# Shaping a minibinder against TsaB

The binder covers a mostly helical surface of TsaB, where small and nonpolar side chains lie among charged ones. TsaB, here from Calditrichota, is the dimerization subunit of the tRNA threonylcarbamoyltransferase complex.

Target sequence: MILAIETSSTLCSVSFWENGKTFAEYESDAPMQHATLIGQFVEKGLKELKNPPRLVAVAIGPGSFTGLRIGLSYAQGFCFGREIPIVGVSNHQVLASQKISKTKETFTIIDARRNEVYLAKHKNDEIFEIESHQIIAIENLVEHIPTSAQLIGQQGIAIPENIVSELNEKGIDLKLDVKYSAAKVAQIGKIKSEKIGNDNIETIEPMYIRPFAGVQ

Starting 90-residue binder: MDDYLEELEELAQIFKSQLTAMRGAVSEILKSANKEDKDEINKFVKDMKNLIKYLKEALKTGDEDVDPEKVHEDFRKSFRKLFKLFKKLR

Modelled complex:
């Protein structure tokens, strides 16, 4: 059983997942309650399921500074002393896994606020390893994506209509409807754990956190 | 908006989340630890609870003397010590 945690946005998602099957999943879109909700969701799943977790997969962003730290801190605490390995999964990799073309270059986009976006380019391998990544102003998005690419993004990402039109005119395939879930984190985390290895529980950190005022 | 108070609330939530997640592991290790190690584990748990209480009080009163970066650093230092102890005891 894989325990997965996704808190990179306002969504709090916890999934007990194995080999393509979700055995339990708990979700709430309740900002500022992530710390309480994760504990409640995990306790409920542990009571309902007889198979203990063998791996914890946790979303590491980019995304909400507070949400990511809460989710990762819970995952570290849960794995602590239980001899359960931890694996971090980039939200870019989750998005890239939802690609629509086998042959086009895969780019992923995540809202970074302040008219900026996180942009990543991916390998077309089993976990969509990140080749390059950056934060850019949204008005410069089109010039960073080649003509024959696909661009995958989260549902609700705010991209100005004129930029969407320019992307379409450039021949870029758009999929901007991806819903996050802990099950998708588990799916990538399983493959990463098997093919690459697990993360170090003491040193695992969120990816690309935009500094909160007064914190780096 | 007071960015300082938001930062304190974030730290309190992070510490609460980590303490809640660790509760089961702490309970199991306490069953087999010697007295000295039990005292160290119990001190960590007590210090965490006191820190959360301290942050909650600062939030309630609007106290601006709390240094969030130092509090976070002290917590990480304590966590690393406890993790080292847990690895010793497994």
């Amino acid at each position: 059983m894989i325990l997965a945690i996704e808190t990179s946005s306002t969504l709090c998602s916890v999934s007990f997942w194995e080999n393509g099957k979700t055995f339990a999943e708990y979700e709430s879109d309740a900002p500022m309650q992530h710390a309480t909700l994760i504990g409640q969701f995990v306790e409920k799943g542990l009571k309902e399921l007889k198979n203990p977790p063998r791996l914890v997969a946790v979303a590491i962003g980019p995304g909400s500074f507070t949400g990511l730290r809460i989710g990762l801190s819970y995952a570290q605490g849960f794995c602590f002393g239980r001899e359960i390995p931890i694996v971090g999964v980039s939200n870019h990799q989750v998005l890239a896994s939802q690609k629509i073309s086998k042959t086009k270059e895969t780019f992923t986009i995540i809202d970074a606020r302040r008219n900026e976006v996180y942009l990543a380019k991916h390998k077309n391998d089993e976990i969509f390893e990140i080749e390059s990544h950056q934060i850019i102003a949204i008005e410069n998005l089109v010039e960073h994506i080649p003509t024959s690419a696909q661009l995958i993004g989260q549902q609700g990402i705010a991209i100005p209509e004129n930029i969407v039109s320019e992307l379409n005119e450039k021949g870029i395939d758009l999929k901007l409807d991806v819903k996050y879930s802990a099950a998708k984190v588990a799916q990538i985390g399983k493959i990463k754990s098997e093919k690459i290895g697990n993360d170090n529980i003491e040193t695992i950190e969120p990816m690309y956190i935009r500094p909160f005022a007064g914190v780096q | 908006m007071d960015d300082y108070l938001e930062e304190l609330e974030e730290l309190a939530q992070i510490f609460k989340s980590q303490l809640t997640a660790m509760r089961g592991a702490v309970s199991e290790i306490l069953k087999s630890a010697n007295k000295e190690d039990k005292d160290e584990i119990n001190k960590f748990v007590k210090d965490m609870k006191n820190l959360i209480k301290y942050l909650k009080e600062a939030l309630k009163t609007g106290d601006e003397d709390v240094d969030p970066e130092k509090v976070h650093e002290d917590f990480r230092k304590s966590f690393r010590k406890l993790f080292k102890l847990f690895k010793k005891l497994r």

All structures and binding outcomes here are computed, not measured. Each variant mutates the binder and is compared with the best design so far.

## 1. Positions 10 and 17

Problem: Suppose glutamate 10 to isoleucine and serine 17 to alanine are present. Does binding suffer?

Solution: No, it is predicted to improve, and both mutations carry forward. In the binder's first helix, Ile10 keeps target Thr66 but loses Phe65. Ala17 gives up a hydrogen bond to the target's Ile70 backbone, keeps Ala35 and gains Tyr74. This largely nonpolar spot may suit a methyl group, though neither mutation is tested alone.

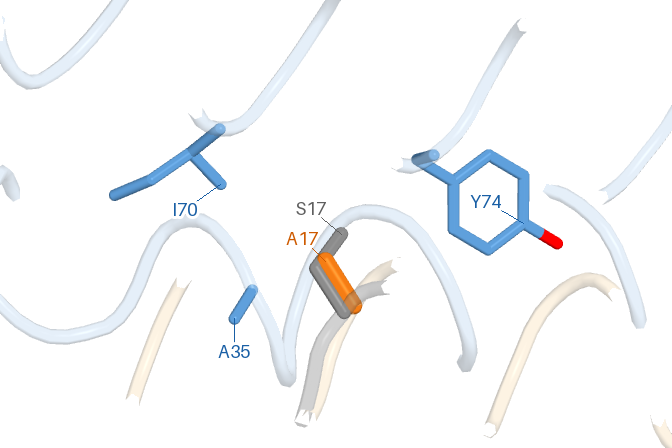
Serine 17 to alanine near Ala35, Ile70 and Tyr74, with the old side chain gray, the new one orange and target residues blue. Dashes in these pictures mark polar contacts in a single prediction; some don't hold up in repeat predictions, and the text doesn't count them.

## 2. Positions 11, 13 and 25

Problem: What is the net effect of leucine 11 to proline, glutamine 13 to isoleucine and alanine 25 to proline?

Solution: A large predicted loss, with no reliable binding arrangement. Previously, Leu11 grazes target Arg69, Gln13 rests on Ile70 and Ala25 on Gly81. Proline cannot donate a backbone hydrogen bond, so two of them probably disrupt the first helix.

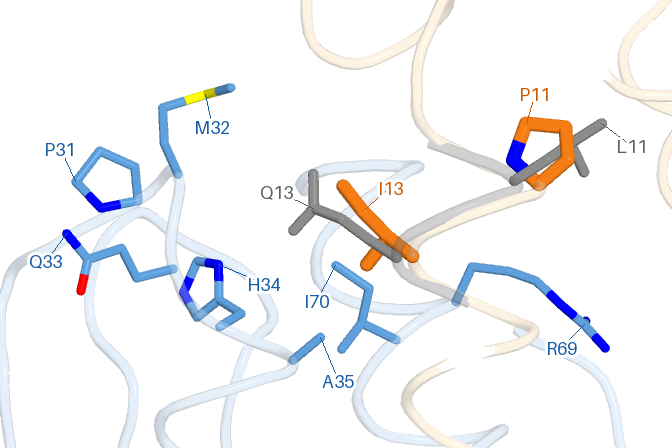
Glutamine 13 to isoleucine and leucine 11 to proline, with target Ala35, Arg69 and Ile70.

## 3. Positions 17 and 21

Problem: Is alanine 17 to tryptophan with alanine 21 to tryptophan an upgrade?

Solution: No, a steep predicted downgrade, and the binder's placement becomes uncertain. Both alanines sit against target Tyr74, with Ala21 also meeting Gly77 and Phe78. There is probably no room for two such large rings.

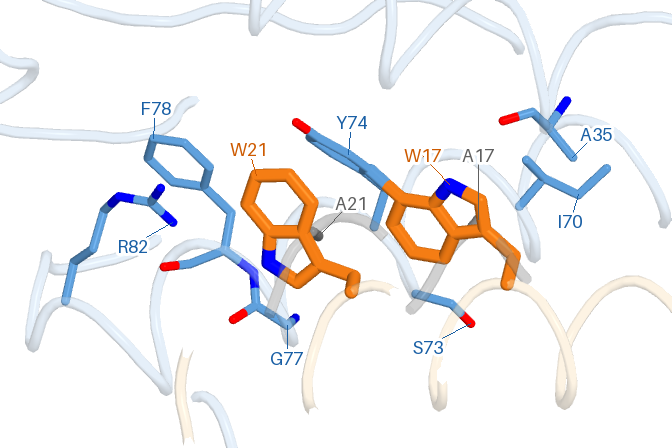
Alanine 17 and alanine 21 to tryptophan, with target Ala35, Tyr74, Gly77 and Phe78.

## 4. Positions 10, 14 and 90

Problem: With isoleucine 10 to threonine, isoleucine 14 to valine and arginine 90 to glutamate, is binding tighter, looser or the same?

Solution: Looser, by prediction. Thr10 adds a hydrogen bond to target Thr66, and Val14 still meets Arg69 and Ile70. At the binder's tail, however, Glu90 loses arginine's hydrogen bond to the target's Gly81 backbone and sits near Glu83. Repulsion between the glutamates may outweigh any gain.

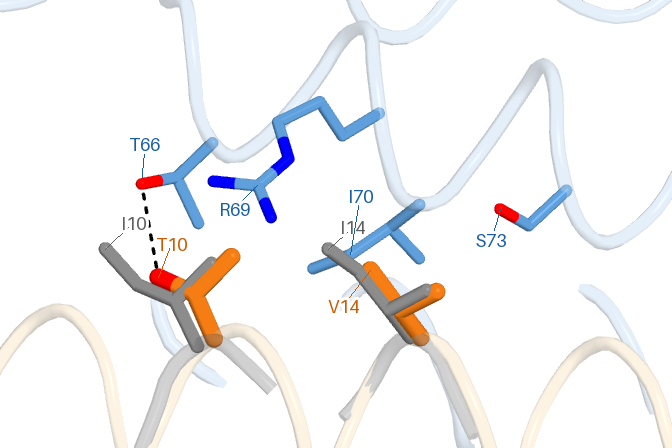
Isoleucine 14 to valine and isoleucine 10 to threonine, with target Thr66, Arg69 and Ile70.

## 5. Positions 22 and 25

Problem: Would methionine 22 to phenylalanine and alanine 25 to threonine make a poorer binder?

Solution: Yes, a much poorer one in the model. Phe22 retains target Gly77 and Phe80, while Thr25 keeps Gly81 and adds a hydrogen bond to Arg82. Binder Ile14 loses target Ile70. Extra bulk over the two glycines may shift the helix.

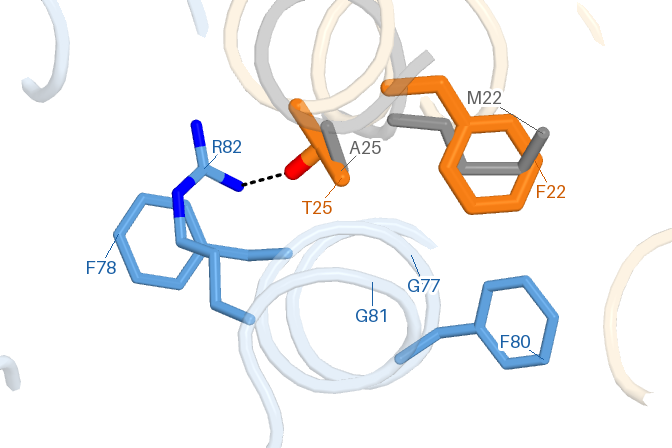
Alanine 25 to threonine and methionine 22 to phenylalanine, with target Gly77, Phe80, Gly81 and Arg82.

## 6. Positions 9, 17 and 21

Problem: How does binding change with glutamate 9 to asparagine, alanine 17 to methionine and alanine 21 to serine?

Solution: It is predicted to fall sharply, and no dependable complex emerges. Glu9 had rested on target Met32. The other mutations enlarge both alanines facing target Tyr74, so crowding is a plausible cause.

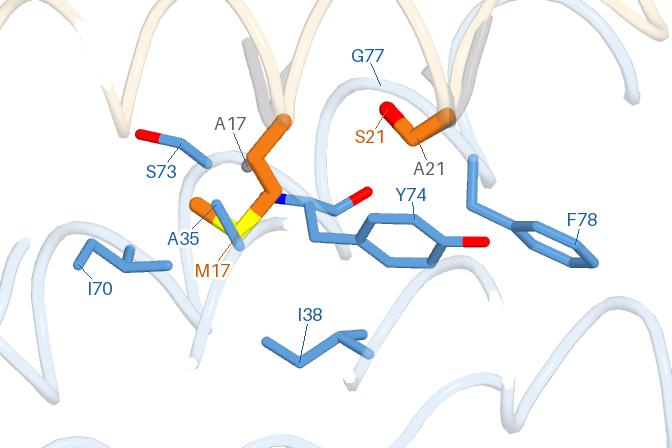
Alanine 21 to serine and alanine 17 to methionine, overlaid on the earlier design's pose, with target Ala35, Tyr74 and Phe78.

## 7. Positions 13 and 82

Problem: Do glutamine 13 to asparagine and leucine 82 to phenylalanine amount to an upgrade?

Solution: No, a major predicted downgrade. Asn13 still meets target Ile70, and position 82, in the binder's third helix, still meets target Phe80. Binder Ile14 loses Ile70, but the contacts do little to explain so large a drop.

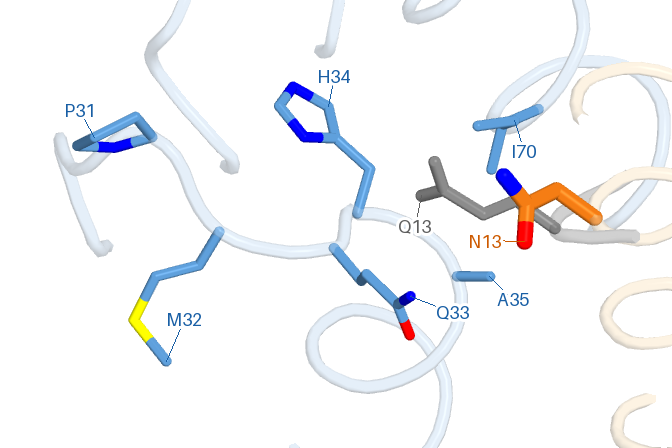
Glutamine 13 to asparagine, with target Met32, Ala35 and Ile70.

## 8. Positions 18 and 79

Problem: What is the verdict on glutamine 18 to leucine with phenylalanine 79 to isoleucine?

Solution: Much looser predicted binding. Leu18 cannot reproduce glutamine's hydrogen bond to the target's Ser73 backbone, and Ile79 loses target Phe80. Binder Ala17 also leaves target Tyr74. New contacts elsewhere, including a salt bridge from binder Lys87 to target Glu202, apparently cannot compensate.

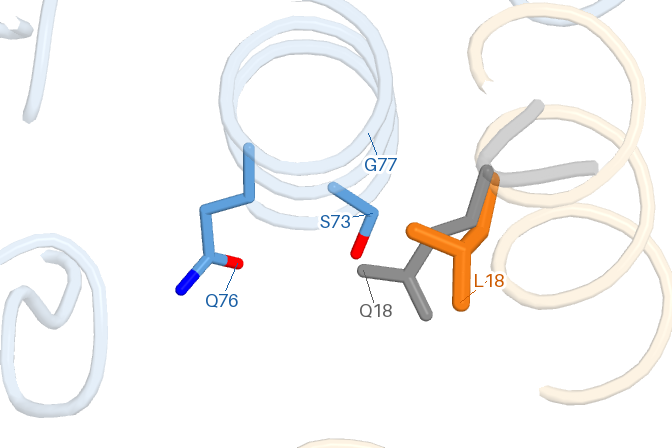
Glutamine 18 to leucine, with target Ser73, Gln76 and Gly77.

## 9. Positions 17 and 83

Problem: Suppose the binder carries alanine 17 to methionine and phenylalanine 83 to methionine. Is it poorer?

Solution: Yes, it is predicted to be far poorer. Met17 adds target Ile70 to Ala35 and Tyr74, while binder Ile14 loses Ile70. Met83 keeps target Phe80 and Glu202 but drops Ile201. The longer side chain at 17 may wedge the helices apart.

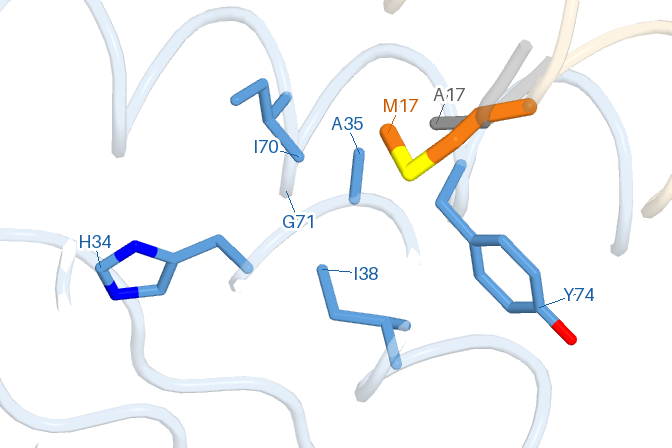
Alanine 17 to methionine, with target Ala35, Ile70 and Tyr74.

## 10. Positions 20 and 21

Problem: What is the net effect of threonine 20 to aspartate and alanine 21 to glycine?

Solution: A large predicted gain, and both carry forward. Asp20 settles against target Tyr74, which threonine only brushed. Gly21 sheds contacts with target Tyr74, Gly77 and Phe78 but keeps its backbone hydrogen bond to Arg82. Binder Ala17 trades target Ala35 for Ile70, which binder Ile14 loses. Removing a methyl group may let the helix sit closer, although either mutation could be responsible.

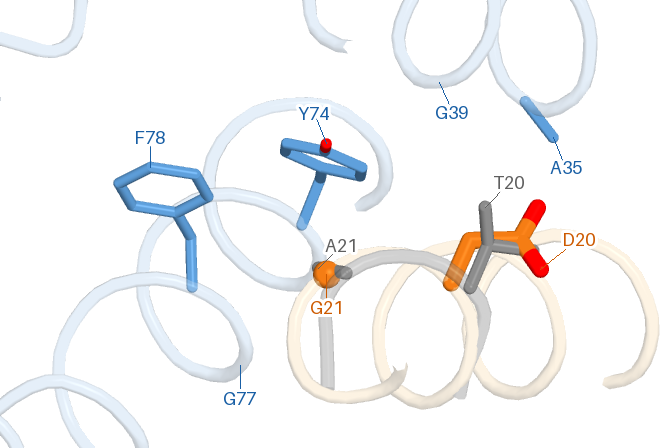
Alanine 21 to glycine and threonine 20 to aspartate, with target Tyr74, Gly77 and Phe78.

## 11. Positions 17 and 69

Problem: Is alanine 17 to arginine plus glutamate 69 to glycine an upgrade?

Solution: No, a severe downgrade is predicted. Arg17 keeps target Ile70 and reaches Ala35 and Ser73 but loses Tyr74, while binder Gln13 loses Ala35 and Ile70. A long, charged side chain probably fits poorly here. Binder position 69 has no lasting target contact either way, though glycine could weaken the third helix.

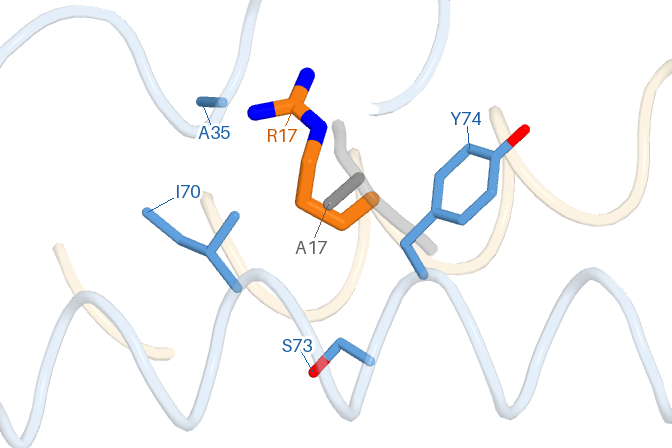
Alanine 17 to arginine, with target Ala35, Ile70, Ser73 and Tyr74.

## 12. Positions 10, 16 and 83

Problem: Do isoleucine 10 to aspartate, lysine 16 to phenylalanine and phenylalanine 83 to alanine tighten or loosen binding?

Solution: They tighten it in the model, and all three carry forward. Asp10 adds a hydrogen bond to target Thr66, Phe16 lies against Ala35 where lysine hardly reached, and Ala83 keeps Phe80 while releasing Glu202. Binder Phe86 loses target Phe80, but binder Glu7 gains a salt bridge to target Arg69. Acidic groups plausibly suit that arginine's surroundings, though the credit cannot be divided.

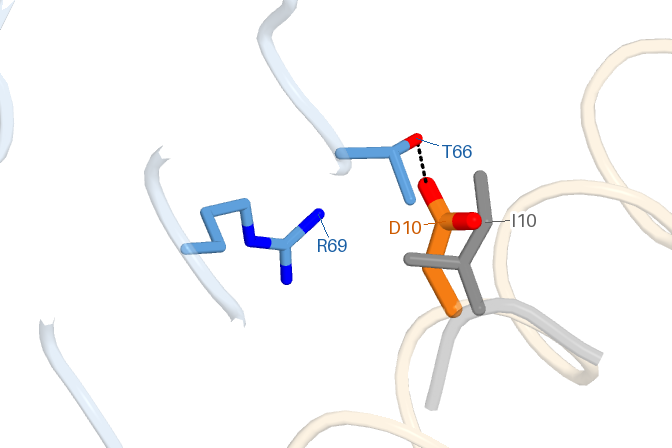
Isoleucine 10 to aspartate, with target Thr66 and Arg69.

## 13. Positions 16 and 22

Problem: Would phenylalanine 16 to leucine and methionine 22 to asparagine weaken the binder?

Solution: Yes, greatly by prediction, leaving its position unresolved. Phe16 had covered target Ala35, and Met22 had covered Gly77. A smaller leucine and a short, polar asparagine may cover these spots poorly.

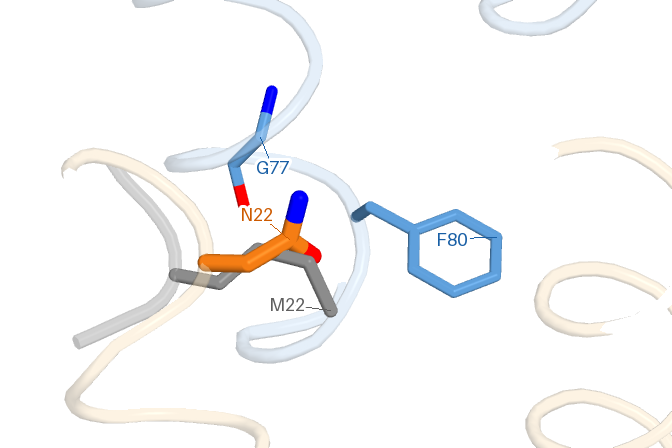
Methionine 22 to asparagine, with target Gly77 and Phe80.

## 14. Positions 16 and 79

Problem: What do phenylalanine 16 to histidine and phenylalanine 79 to leucine do to binding?

Solution: They bring a heavy predicted loss. His16 slips off target Ala35, Leu79 keeps Phe80 but loses Gly77, and binder Glu7 loses its salt bridge. Both sites may prefer a broad, nonpolar ring.

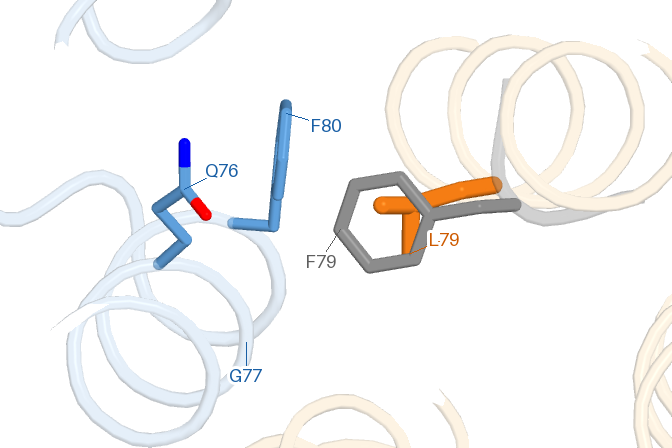
Phenylalanine 79 to leucine, with target Gln76, Gly77 and Phe80.

## 15. Positions 7 and 22

Problem: Is glutamate 7 to serine with methionine 22 to proline an upgrade?

Solution: No, a drastic predicted downgrade, without a trustworthy docked structure. Serine lacks the charge that paired with target Arg69, and proline probably distorts the helix where Met22 met target Gly77.

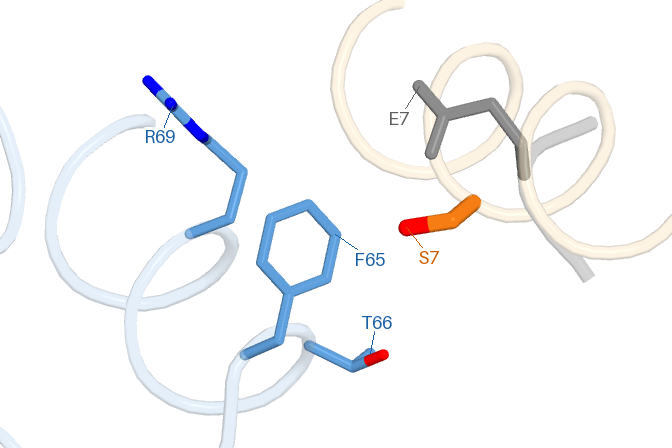
Glutamate 7 to serine, with target Phe65, Thr66 and Arg69.

## 16. Positions 72 and 79

Problem: With histidine 72 to tryptophan and phenylalanine 79 to leucine, is binding tighter, looser or the same?

Solution: It is expected to be looser. Trp72, like histidine, only skims the target, and Leu79 loses target Gly77 and Phe80. Binder Met22 gains target Phe80 and Arg90 pairs with target Glu83, but the binder's Glu7 salt bridge disappears. Again, leucine seems a poor substitute for the ring at 79.

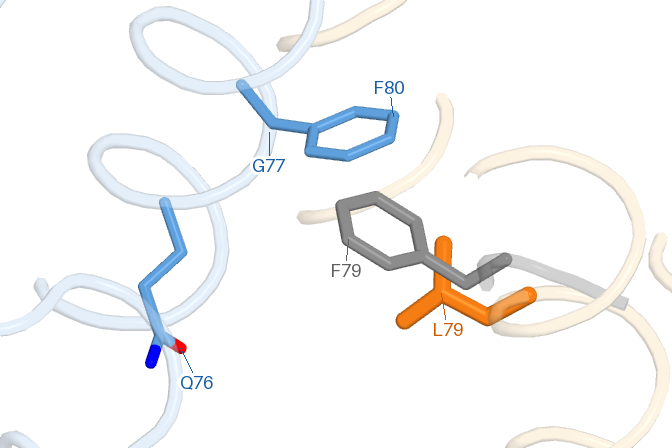
Phenylalanine 79 to leucine, with target Gln76, Gly77 and Phe80.

## What this target wants

Variant 12 is the best overall, with a confidently modelled interface and far better predicted binding than the start. It retains Asp10, Phe16, Ala17, Asp20, Gly21 and Ala83 from the mutations tried.

Final sequence: MDDYLEELEDLAQIFFAQLDGMRGAVSEILKSANKEDKDEINKFVKDMKNLIKYLKEALKTGDEDVDPEKVHEDFRKSFRKLAKLFKKLR

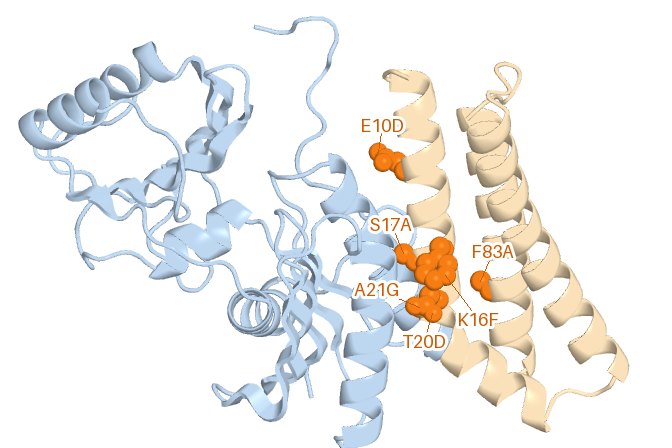
The final complex, with the target pale blue, the binder pale orange and side chains that differ from the start as orange spheres.

The predictions favor a first helix with very small residues at its center: Ala17 against target Tyr74, Gly21 bonding through its backbone to Arg82, and Ala25 over Gly81. Around them, they favor nonpolar cover, with binder Phe16 on target Ala35, Met22 on Gly77, and the third helix's Phe79 on Gly77 and Phe80.

Polar partners complete the modelled interface. Binder Glu7 pairs with target Arg69, Asp10 with Thr66, Gln18 with Gln76, Arg23 with Glu43, and Arg90 with the Gly81 backbone.

Because mutations come in groups, individual preferences remain inferences. The predictions argue against bulk at binder positions 17, 21 and 25, prolines in the first helix, replacing the phenylalanines at 16 and 79, and a negative charge at 90 beside target Glu83.